# Antibody side chains at the surface of a ferredoxin domain

A glutamate near the end of the target's last helix lay among histidine, arginine, phenylalanine and serine residues of an antibody heavy chain. The target was a (2Fe-2S) ferredoxin domain-containing protein from Bacillota, and the binder was an antibody Fv. None of these antibodies was made or assayed, so all structures and binding effects are predictions.

Target: MLVIKVCVGSSCHLRGAYGVINKIKDLLAKKELEGKVKLEACFCQNNCHEAVNITVGDEVVSGVTPDNVVQRLAVYLQEIE

Starting design: VH: EVQLQQSGAELVKAGASVKLSCPASGLSPTYLRMHWVKQRPEQGLEWIGRIFAQFDSIKFDPKFQGKATITADTSSNTAYLQLSSLTSEDTAVYYCARVHDLGLAYWGQGTTLTVSS VL: DIQMTQSSSSFSVSLGDRVTITCKATEDIKNLLAWYQQKPGSAPRLLISGASSLQTGVPSRFSGSGSGKDYTLSITSLQTEDVATYYCQQLYSEPYTFGGGTKLEIK

Predicted starting complex, target first:
Amino acid sequence: MLVIKVCVGSSCHLRGAYGVINKIKDLLAKKELEGKVKLEACFCQNNCHEAVNITVGDEVVSGVTPDNVVQRLAVYLQEIE
Amino acid sequence: EVQLQQSGAELVKAGASVKLSCPASGLSPTYLRMHWVKQRPEQGLEWIGRIFAQFDSIKFDPKFQGKATITADTSSNTAYLQLSSLTSEDTAVYYCARVHDLGLAYWGQGTTLTVSS
Amino acid sequence: DIQMTQSSSSFSVSLGDRVTITCKATEDIKNLLAWYQQKPGSAPRLLISGASSLQTGVPSRFSGSGSGKDYTLSITSLQTEDVATYYCQQLYSEPYTFGGGTKLEIK
Repeated sequence: MLVIKVCVGSSCHLRGAYGVINKIKDLLAKKELEGKVKLEACFCQNNCHEAVNITVGDEVVSGVTPDNVVQRLAVYLQEIE
Repeated sequence: EVQLQQSGAELVKAGASVKLSCPASGLSPTYLRMHWVKQRPEQGLEWIGRIFAQFDSIKFDPKFQGKATITADTSSNTAYLQLSSLTSEDTAVYYCARVHDLGLAYWGQGTTLTVSS
Repeated sequence: DIQMTQSSSSFSVSLGDRVTITCKATEDIKNLLAWYQQKPGSAPRLLISGASSLQTGVPSRFSGSGSGKDYTLSITSLQTEDVATYYCQQLYSEPYTFGGGTKLEIK
């Protein structure tokens, strides 16, 4: 199971993080990868971010937004087929 | 810190097989994934294929189908490239490489394979 | 399969020049393009990923641009250490094909 973690802040504007989560959910459903990929939230209590940090397995992927998340995940998701 | 330490140079007769290794350090064995790239003397780079060991997911460029076999051993955190029925066209440097930040960011030093008649 | 074409196989350049290397894909690769530098005897070095993202440790005189099928690598104020062969690679669809390479030579 490949684990994707999305960092969600507790005290700031979270629209970017929720947008990223929703885009990832839609992408996993469209590619039929829900059996291979687990999407988790990571709770960051002391950070406010304009862009989202995610992890894909053991890789940290910085600067993720709803507009770029599909591009930033493409290589990782293609390689699990 | 990621390091890819490829096996040493090989001199092999035409018609034989060879297995090249790419042990990795600084990576979790759970997420072992590796790409292989060929470069003939004075030639460009050719993508051979890749493996993601956790899912037994292997893909080759069609021109290497039947020539190349890619495997991995997660217990030793090592990827392998096996080449069969060697010909002079297989004489090349073979690199292992790993994706980071949407590109092949980590490369081994390359293994030179020379195929003699 | 997506083919990657670098229109020039070599350039003769002078120190301090601005150099532009082009790469064309046979289909839209959604900016999933990488640029590599390779010097004789060494493995390739990733310079730019995602068409425009400069890798850590790469001098700021390197930049990448483009979209769709057409991409460029630019080097401003060429230095002696920039003499190398440059490759593009698409990472949009397997097989992840490379361009044929562009070699820079100092005059």

Numbering runs sequentially along each chain, without an antibody scheme. That glutamate was target E79, and the site also included acidic D58 and E59, basic R72, and hydrophobic L2, V75 and I80. The starting design served as the first running best.

## Heavy-chain S57 to G

Swapping heavy-chain S to G at position 57 left predicted binding about the same. Serine's hydrogen bond to the target E79 backbone disappeared, as did one from the light-chain E94 backbone to target Q78. Both seemed dispensable, but the swap was not kept.

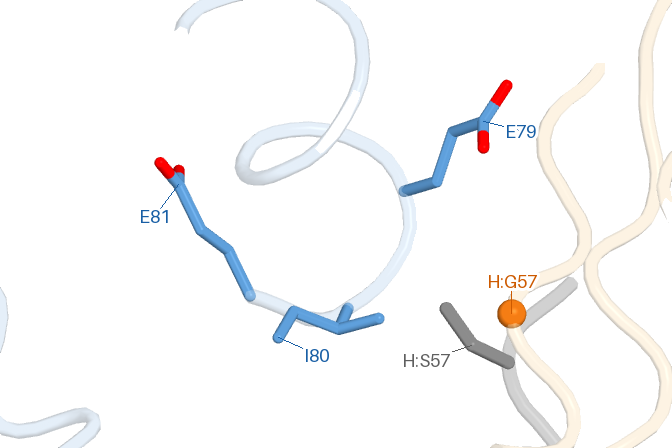
Heavy-chain S57 to G beside target E79, I80 and E81, with the old side chain gray, the new one orange and target residues blue. These views use one predicted model apiece and draw its polar contacts as dashes; a bond that most other predictions lack is treated as absent in the text.

## Heavy-chain R33 to Y and H100 to N

Heavy-chain R to Y at position 33 with H to N at position 100 was predicted to weaken binding greatly. The arginine had rested against target Y76, and the histidine had hydrogen-bonded to target E59. The candidate could not be placed reliably, leaving its contacts unknown.

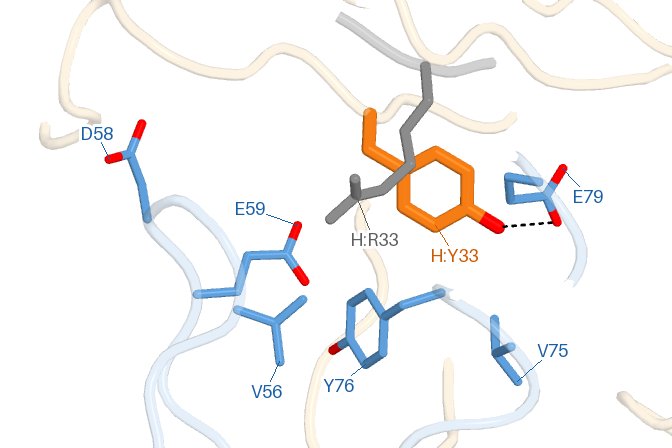
Heavy-chain R33 to Y near target E59, Y76 and E79.

## Heavy-chain R33 to I, S57 to V and R98 to L

This candidate carried heavy-chain R to I at position 33, S to V at position 57 and R to L at position 98, and underperformed badly in silico. No dependable complex emerged. Heavy-chain R98 had formed salt bridges with target D58 and E59, so removing positive charge was a plausible cause, though no swap could be singled out.

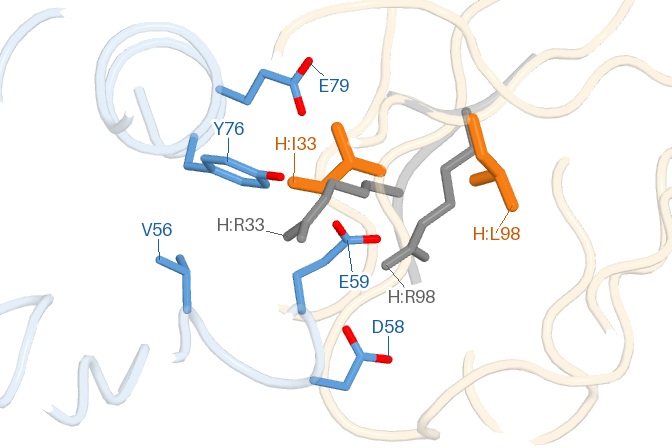
Heavy-chain R33 to I and R98 to L, overlaid on the earlier pose near target D58, E59 and Y76.

## Heavy-chain R33 to Y

Alone, heavy-chain R to Y at position 33 was expected to hurt severely. This swap was enough to make the binding geometry uncertain. A rigid, neutral ring probably fitted poorly where flexible, cationic arginine had lain against target Y76 amid acidic residues.

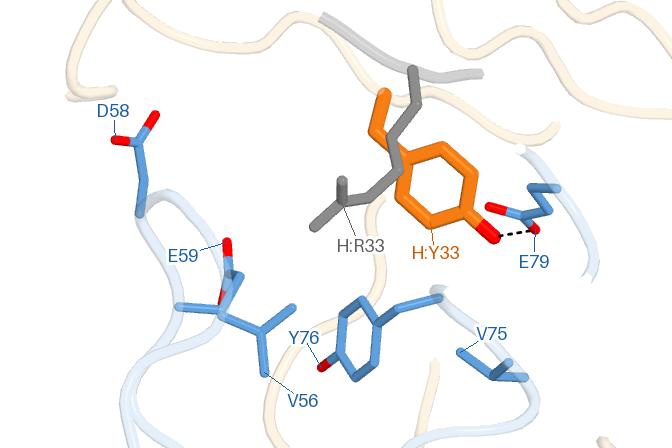
Heavy-chain R33 to Y among target D58, E59, Y76 and E79.

## Heavy-chain F55 to D

Predicted binding hardly moved with heavy-chain F to D at position 55. The ring had covered target M1, L2, K36 and I80, whereas aspartate only grazed I80. Hydrogen bonds to target M1, D58 and E79 also vanished, while heavy-chain R33 gained contact with E79. The contacts did not explain this tolerance, and the running best stood.

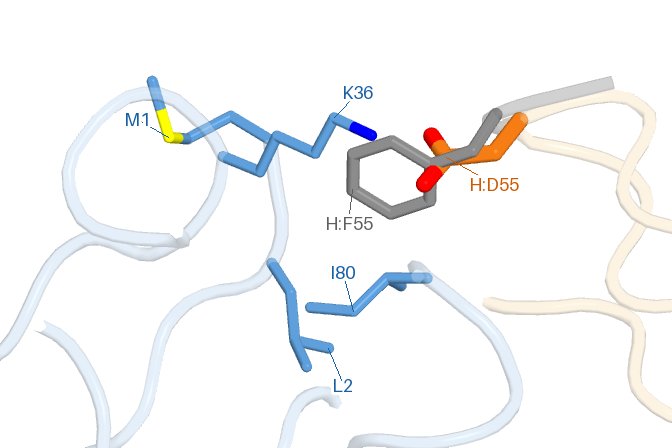
Heavy-chain F55 to D beside target M1, L2, K36 and I80.

## Heavy-chain R33 to I and V99 to Y

With heavy-chain R to I at position 33 and V to Y at position 99, predicted binding was weaker. Isoleucine still met target Y76, and tyrosine reached Y76 as well as V75. Heavy-chain R50 gained a salt bridge to target E79, but heavy-chain H35 lost its hydrogen bond there and heavy-chain R98 its bridge to target D58. The gains apparently did not offset the disturbed polar network.

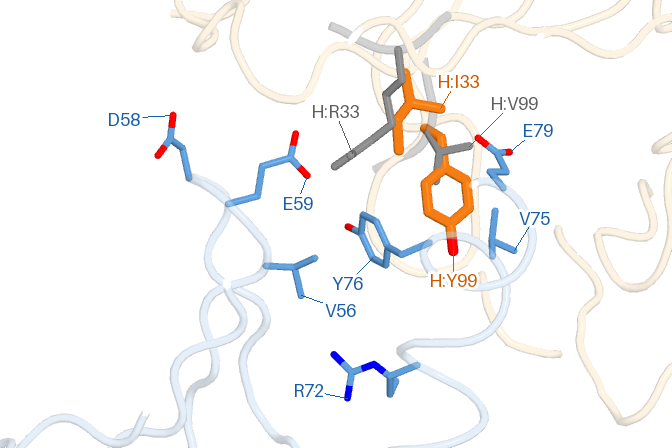
Heavy-chain V99 to Y and R33 to I near target V75, Y76 and E79.

## Heavy-chain H35 to N, R50 to N and L102 to D

Heavy-chain H to N at position 35, R to N at position 50 and L to D at position 102 together underperformed in silico. Aspartate added a salt bridge to target R72, but the short asparagines gave up hydrogen bonds to target E79 and the Q78 backbone. That loss may have outweighed the new charge pair.

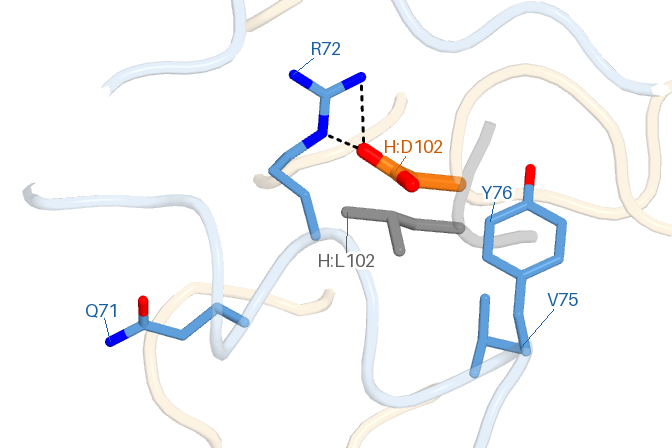
Heavy-chain L102 to D beside target Q71 and R72.

## Heavy-chain R33 to Y and F52 to L, light-chain S93 to T

Combining heavy-chain R to Y at position 33 and F to L at position 52 with light-chain S to T at position 93 made predicted binding much weaker. Heavy-chain F52 had touched target L2, E79 and I80, but the new arrangement was unresolved. The tyrosine had done similar harm alone, so little could be learned about its companions.

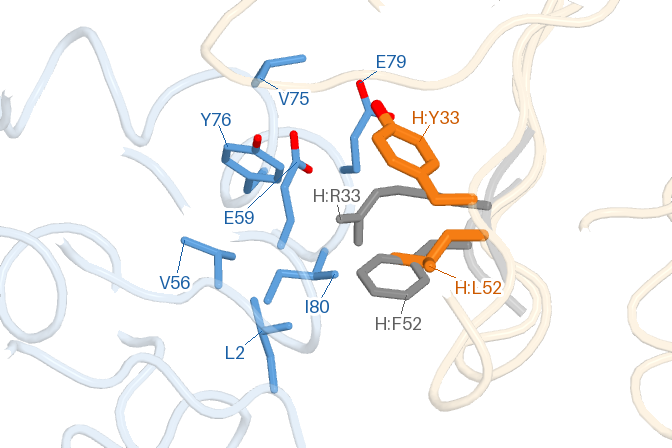
Heavy-chain R33 to Y and F52 to L near target L2, Y76, E79 and I80.

## Heavy-chain H35 to F and L102 to Y, light-chain L32 to I

Heavy-chain H to F at position 35 and L to Y at position 102, plus light-chain L to I at position 32, were expected to hurt greatly. The leucines had lain against target R72 and Q71, and the candidate found no trustworthy placement. Phenylalanine could not replace histidine's hydrogen bond to target E79, which may have contributed.

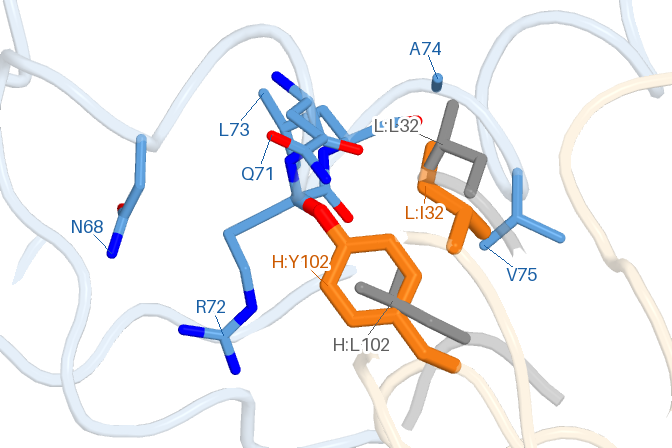
Heavy-chain L102 to Y and light-chain L32 to I near target Q71, R72 and V75.

## Heavy-chain F52 to Y

Heavy-chain F to Y at position 52 was predicted to strengthen binding, and this candidate became the running best. The ring stayed against target E79 and I80 but left L2. Heavy-chain L102 gained contact with target Q71, while heavy-chain H100 lost packing against target E59. The added hydroxyl showed no hydrogen bond to the target, so the cause remained unclear.

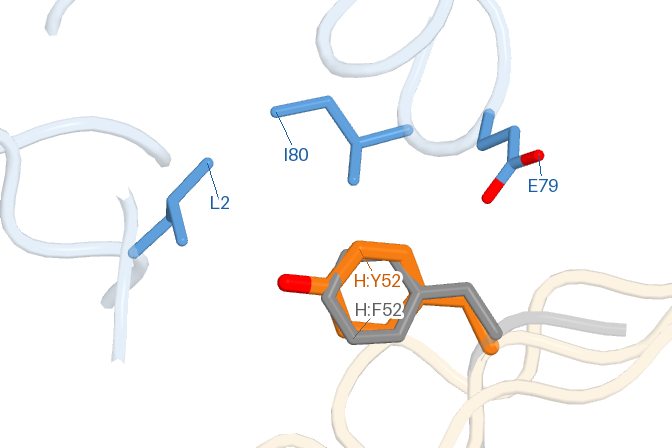
Heavy-chain F52 to Y beside target L2, E79 and I80.

## Light-chain S93 to K

Light-chain S to K at position 93 made no appreciable difference in silico and was not retained. Both side chains merely brushed target Q78, suggesting a peripheral position where the charge found no partner.

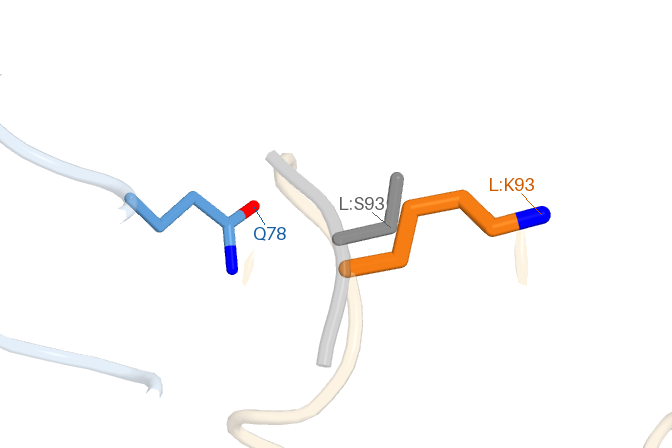
Light-chain S93 to K beside target Q78.

## Heavy-chain D101 to P and L102 to F

After heavy-chain D to P at position 101 and L to F at position 102, predicted binding was far weaker. Phenylalanine preserved leucine's contacts with target Q71 and R72. Proline touched target V61 and Y76, but lost aspartate's salt bridge to R72 and backbone hydrogen bond to Y76. Light-chain E94 also released target Q78. Nonpolar contact seemed a poor substitute for these polar links.

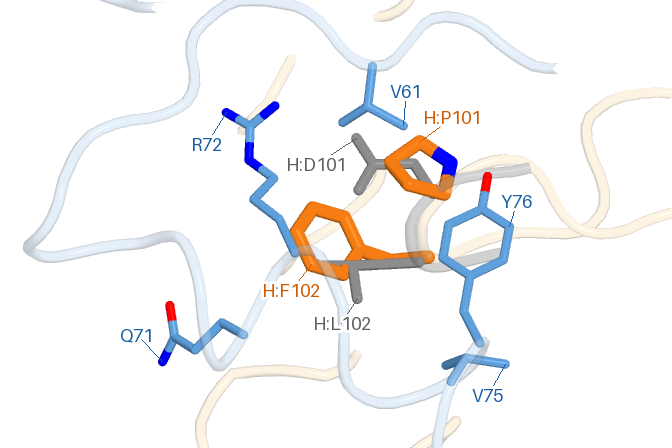
Heavy-chain D101 to P and L102 to F near target V61, Q71, R72 and Y76.

## Heavy-chain Y52 to F, light-chain S52 to T and Y92 to R

A candidate with heavy-chain Y to F at position 52, light-chain S to T at position 52 and light-chain Y to R at position 92 outperformed the running best in silico and replaced it. The restored phenylalanine still met target E79 and I80. Threonine, like serine, made no lasting contact, and arginine lost tyrosine's backbone hydrogen bond to target Q78. These contacts did not account for the gain.

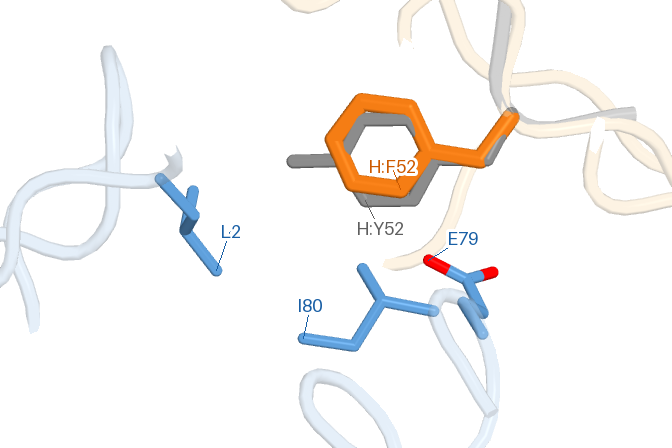
Heavy-chain Y52 to F beside target L2, E79 and I80.

## Heavy-chain M34 to I and L102 to M

Heavy-chain M to I at position 34 with L to M at position 102 was expected to help, and both swaps entered the running best. Methionine kept leucine's contacts with target Q71 and R72. Position 34 made no steady contact, but neighboring heavy-chain R33 now leaned on target E79. Either a subtle loop adjustment or methionine's flexibility could have been responsible.

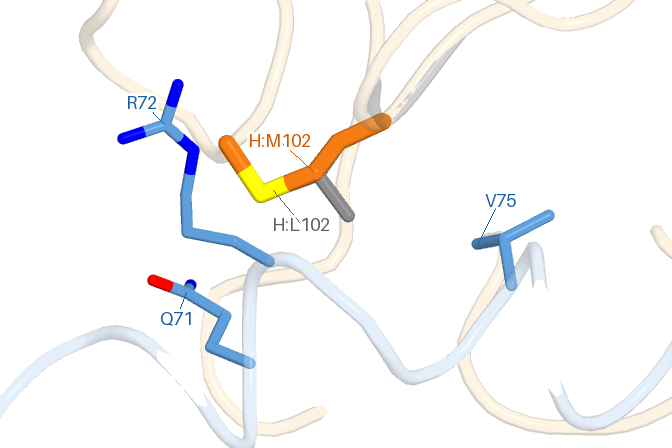
Heavy-chain L102 to M beside target Q71, R72 and V75.

## Heavy-chain Y106 to G, light-chain N31 to F

Pairing heavy-chain Y to G at position 106 with light-chain N to F at position 31 was predicted to weaken binding. Glycine lost a glancing contact with target E59, and phenylalanine, like asparagine, only skimmed target Q71. The harm looked indirect: heavy-chain R33 lost a salt bridge to target E59, heavy-chain R50 lost its hydrogen bond to target Q78, and light-chain E94 approached the like charge of target E79.

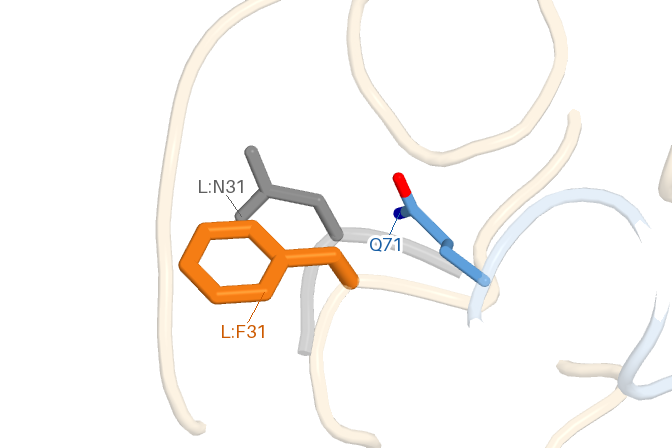
Light-chain N31 to F beside target Q71.

## Heavy-chain F52 to Y and S57 to W, light-chain G50 to R

Heavy-chain F to Y at position 52 and S to W at position 57, with light-chain G to R at position 50, underperformed by a wide margin in silico. Serine had hydrogen-bonded to the backbone of target E79 and E81, whereas tryptophan lay against L33, L77 and Q78. Tyrosine moved to target V75 and Y76, and heavy-chain R33 lost its salt bridge to target E79. The new arginine sat close to positively charged target R72. Since the tyrosine swap had earlier been favorable alone, bulk and repulsion were likelier causes.

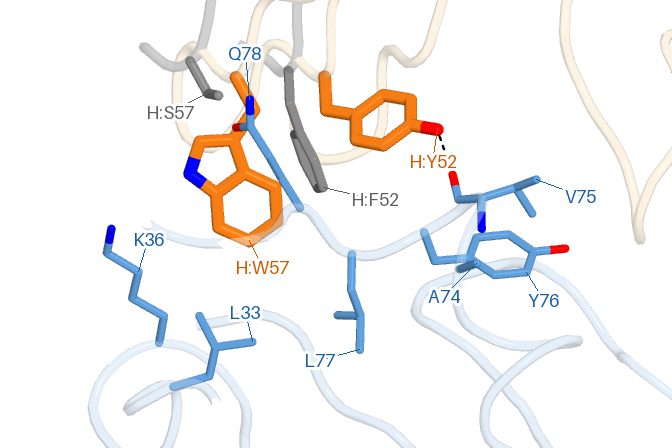
Heavy-chain S57 to W and F52 to Y near target L33, V75, Y76, L77 and Q78.

## The overall best design

The best design differed from the start by heavy-chain I34 and M102 and light-chain T52 and R92. Its predicted binding was far stronger than the start's, and its interface was modelled with confidence.

Final design: VH: EVQLQQSGAELVKAGASVKLSCPASGLSPTYLRIHWVKQRPEQGLEWIGRIFAQFDSIKFDPKFQGKATITADTSSNTAYLQLSSLTSEDTAVYYCARVHDMGLAYWGQGTTLTVSS VL: DIQMTQSSSSFSVSLGDRVTITCKATEDIKNLLAWYQQKPGSAPRLLISGATSLQTGVPSRFSGSGSGKDYTLSITSLQTEDVATYYCQQLRSEPYTFGGGTKLEIK

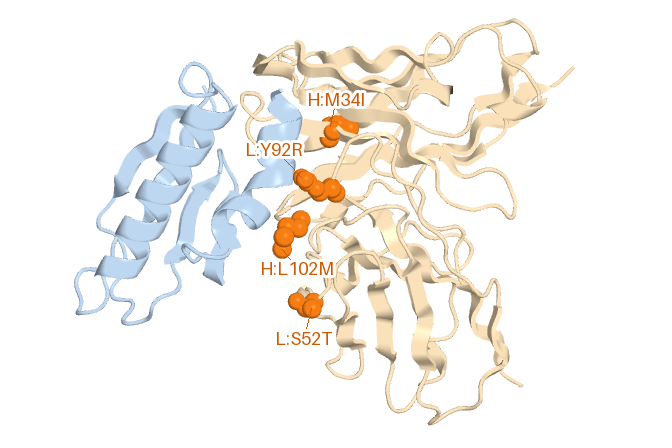
The final complex, with the target pale blue, the binder pale orange and side chains differing from the start as orange spheres.

## What the predictions favored

The predictions favored positive and hydrogen-bonding side chains facing the target's acids. Heavy-chain R33 bridged target E59 and E79, heavy-chain R98 paired with target D58 and E59, and heavy-chain H35 and R50 engaged target E79. Conversely, acidic heavy-chain D101 matched target R72.

Around these, the favored designs had phenylalanine or tyrosine at heavy-chain position 52 against target E79 and I80, and methionine or leucine at heavy-chain position 102 along target Q71 and R72. Heavy-chain V99 and light-chain L91 gave target V75 nonpolar partners. Aspartate at heavy-chain position 55, glycine at heavy-chain position 57 and lysine at light-chain position 93 were tolerated.

The clearest thing to avoid was tyrosine at heavy-chain position 33. Less directly, combined swaps argued against removing the polar partners of target E79 and R72, adding bulk at heavy-chain position 57, or bringing positive charge up against target R72.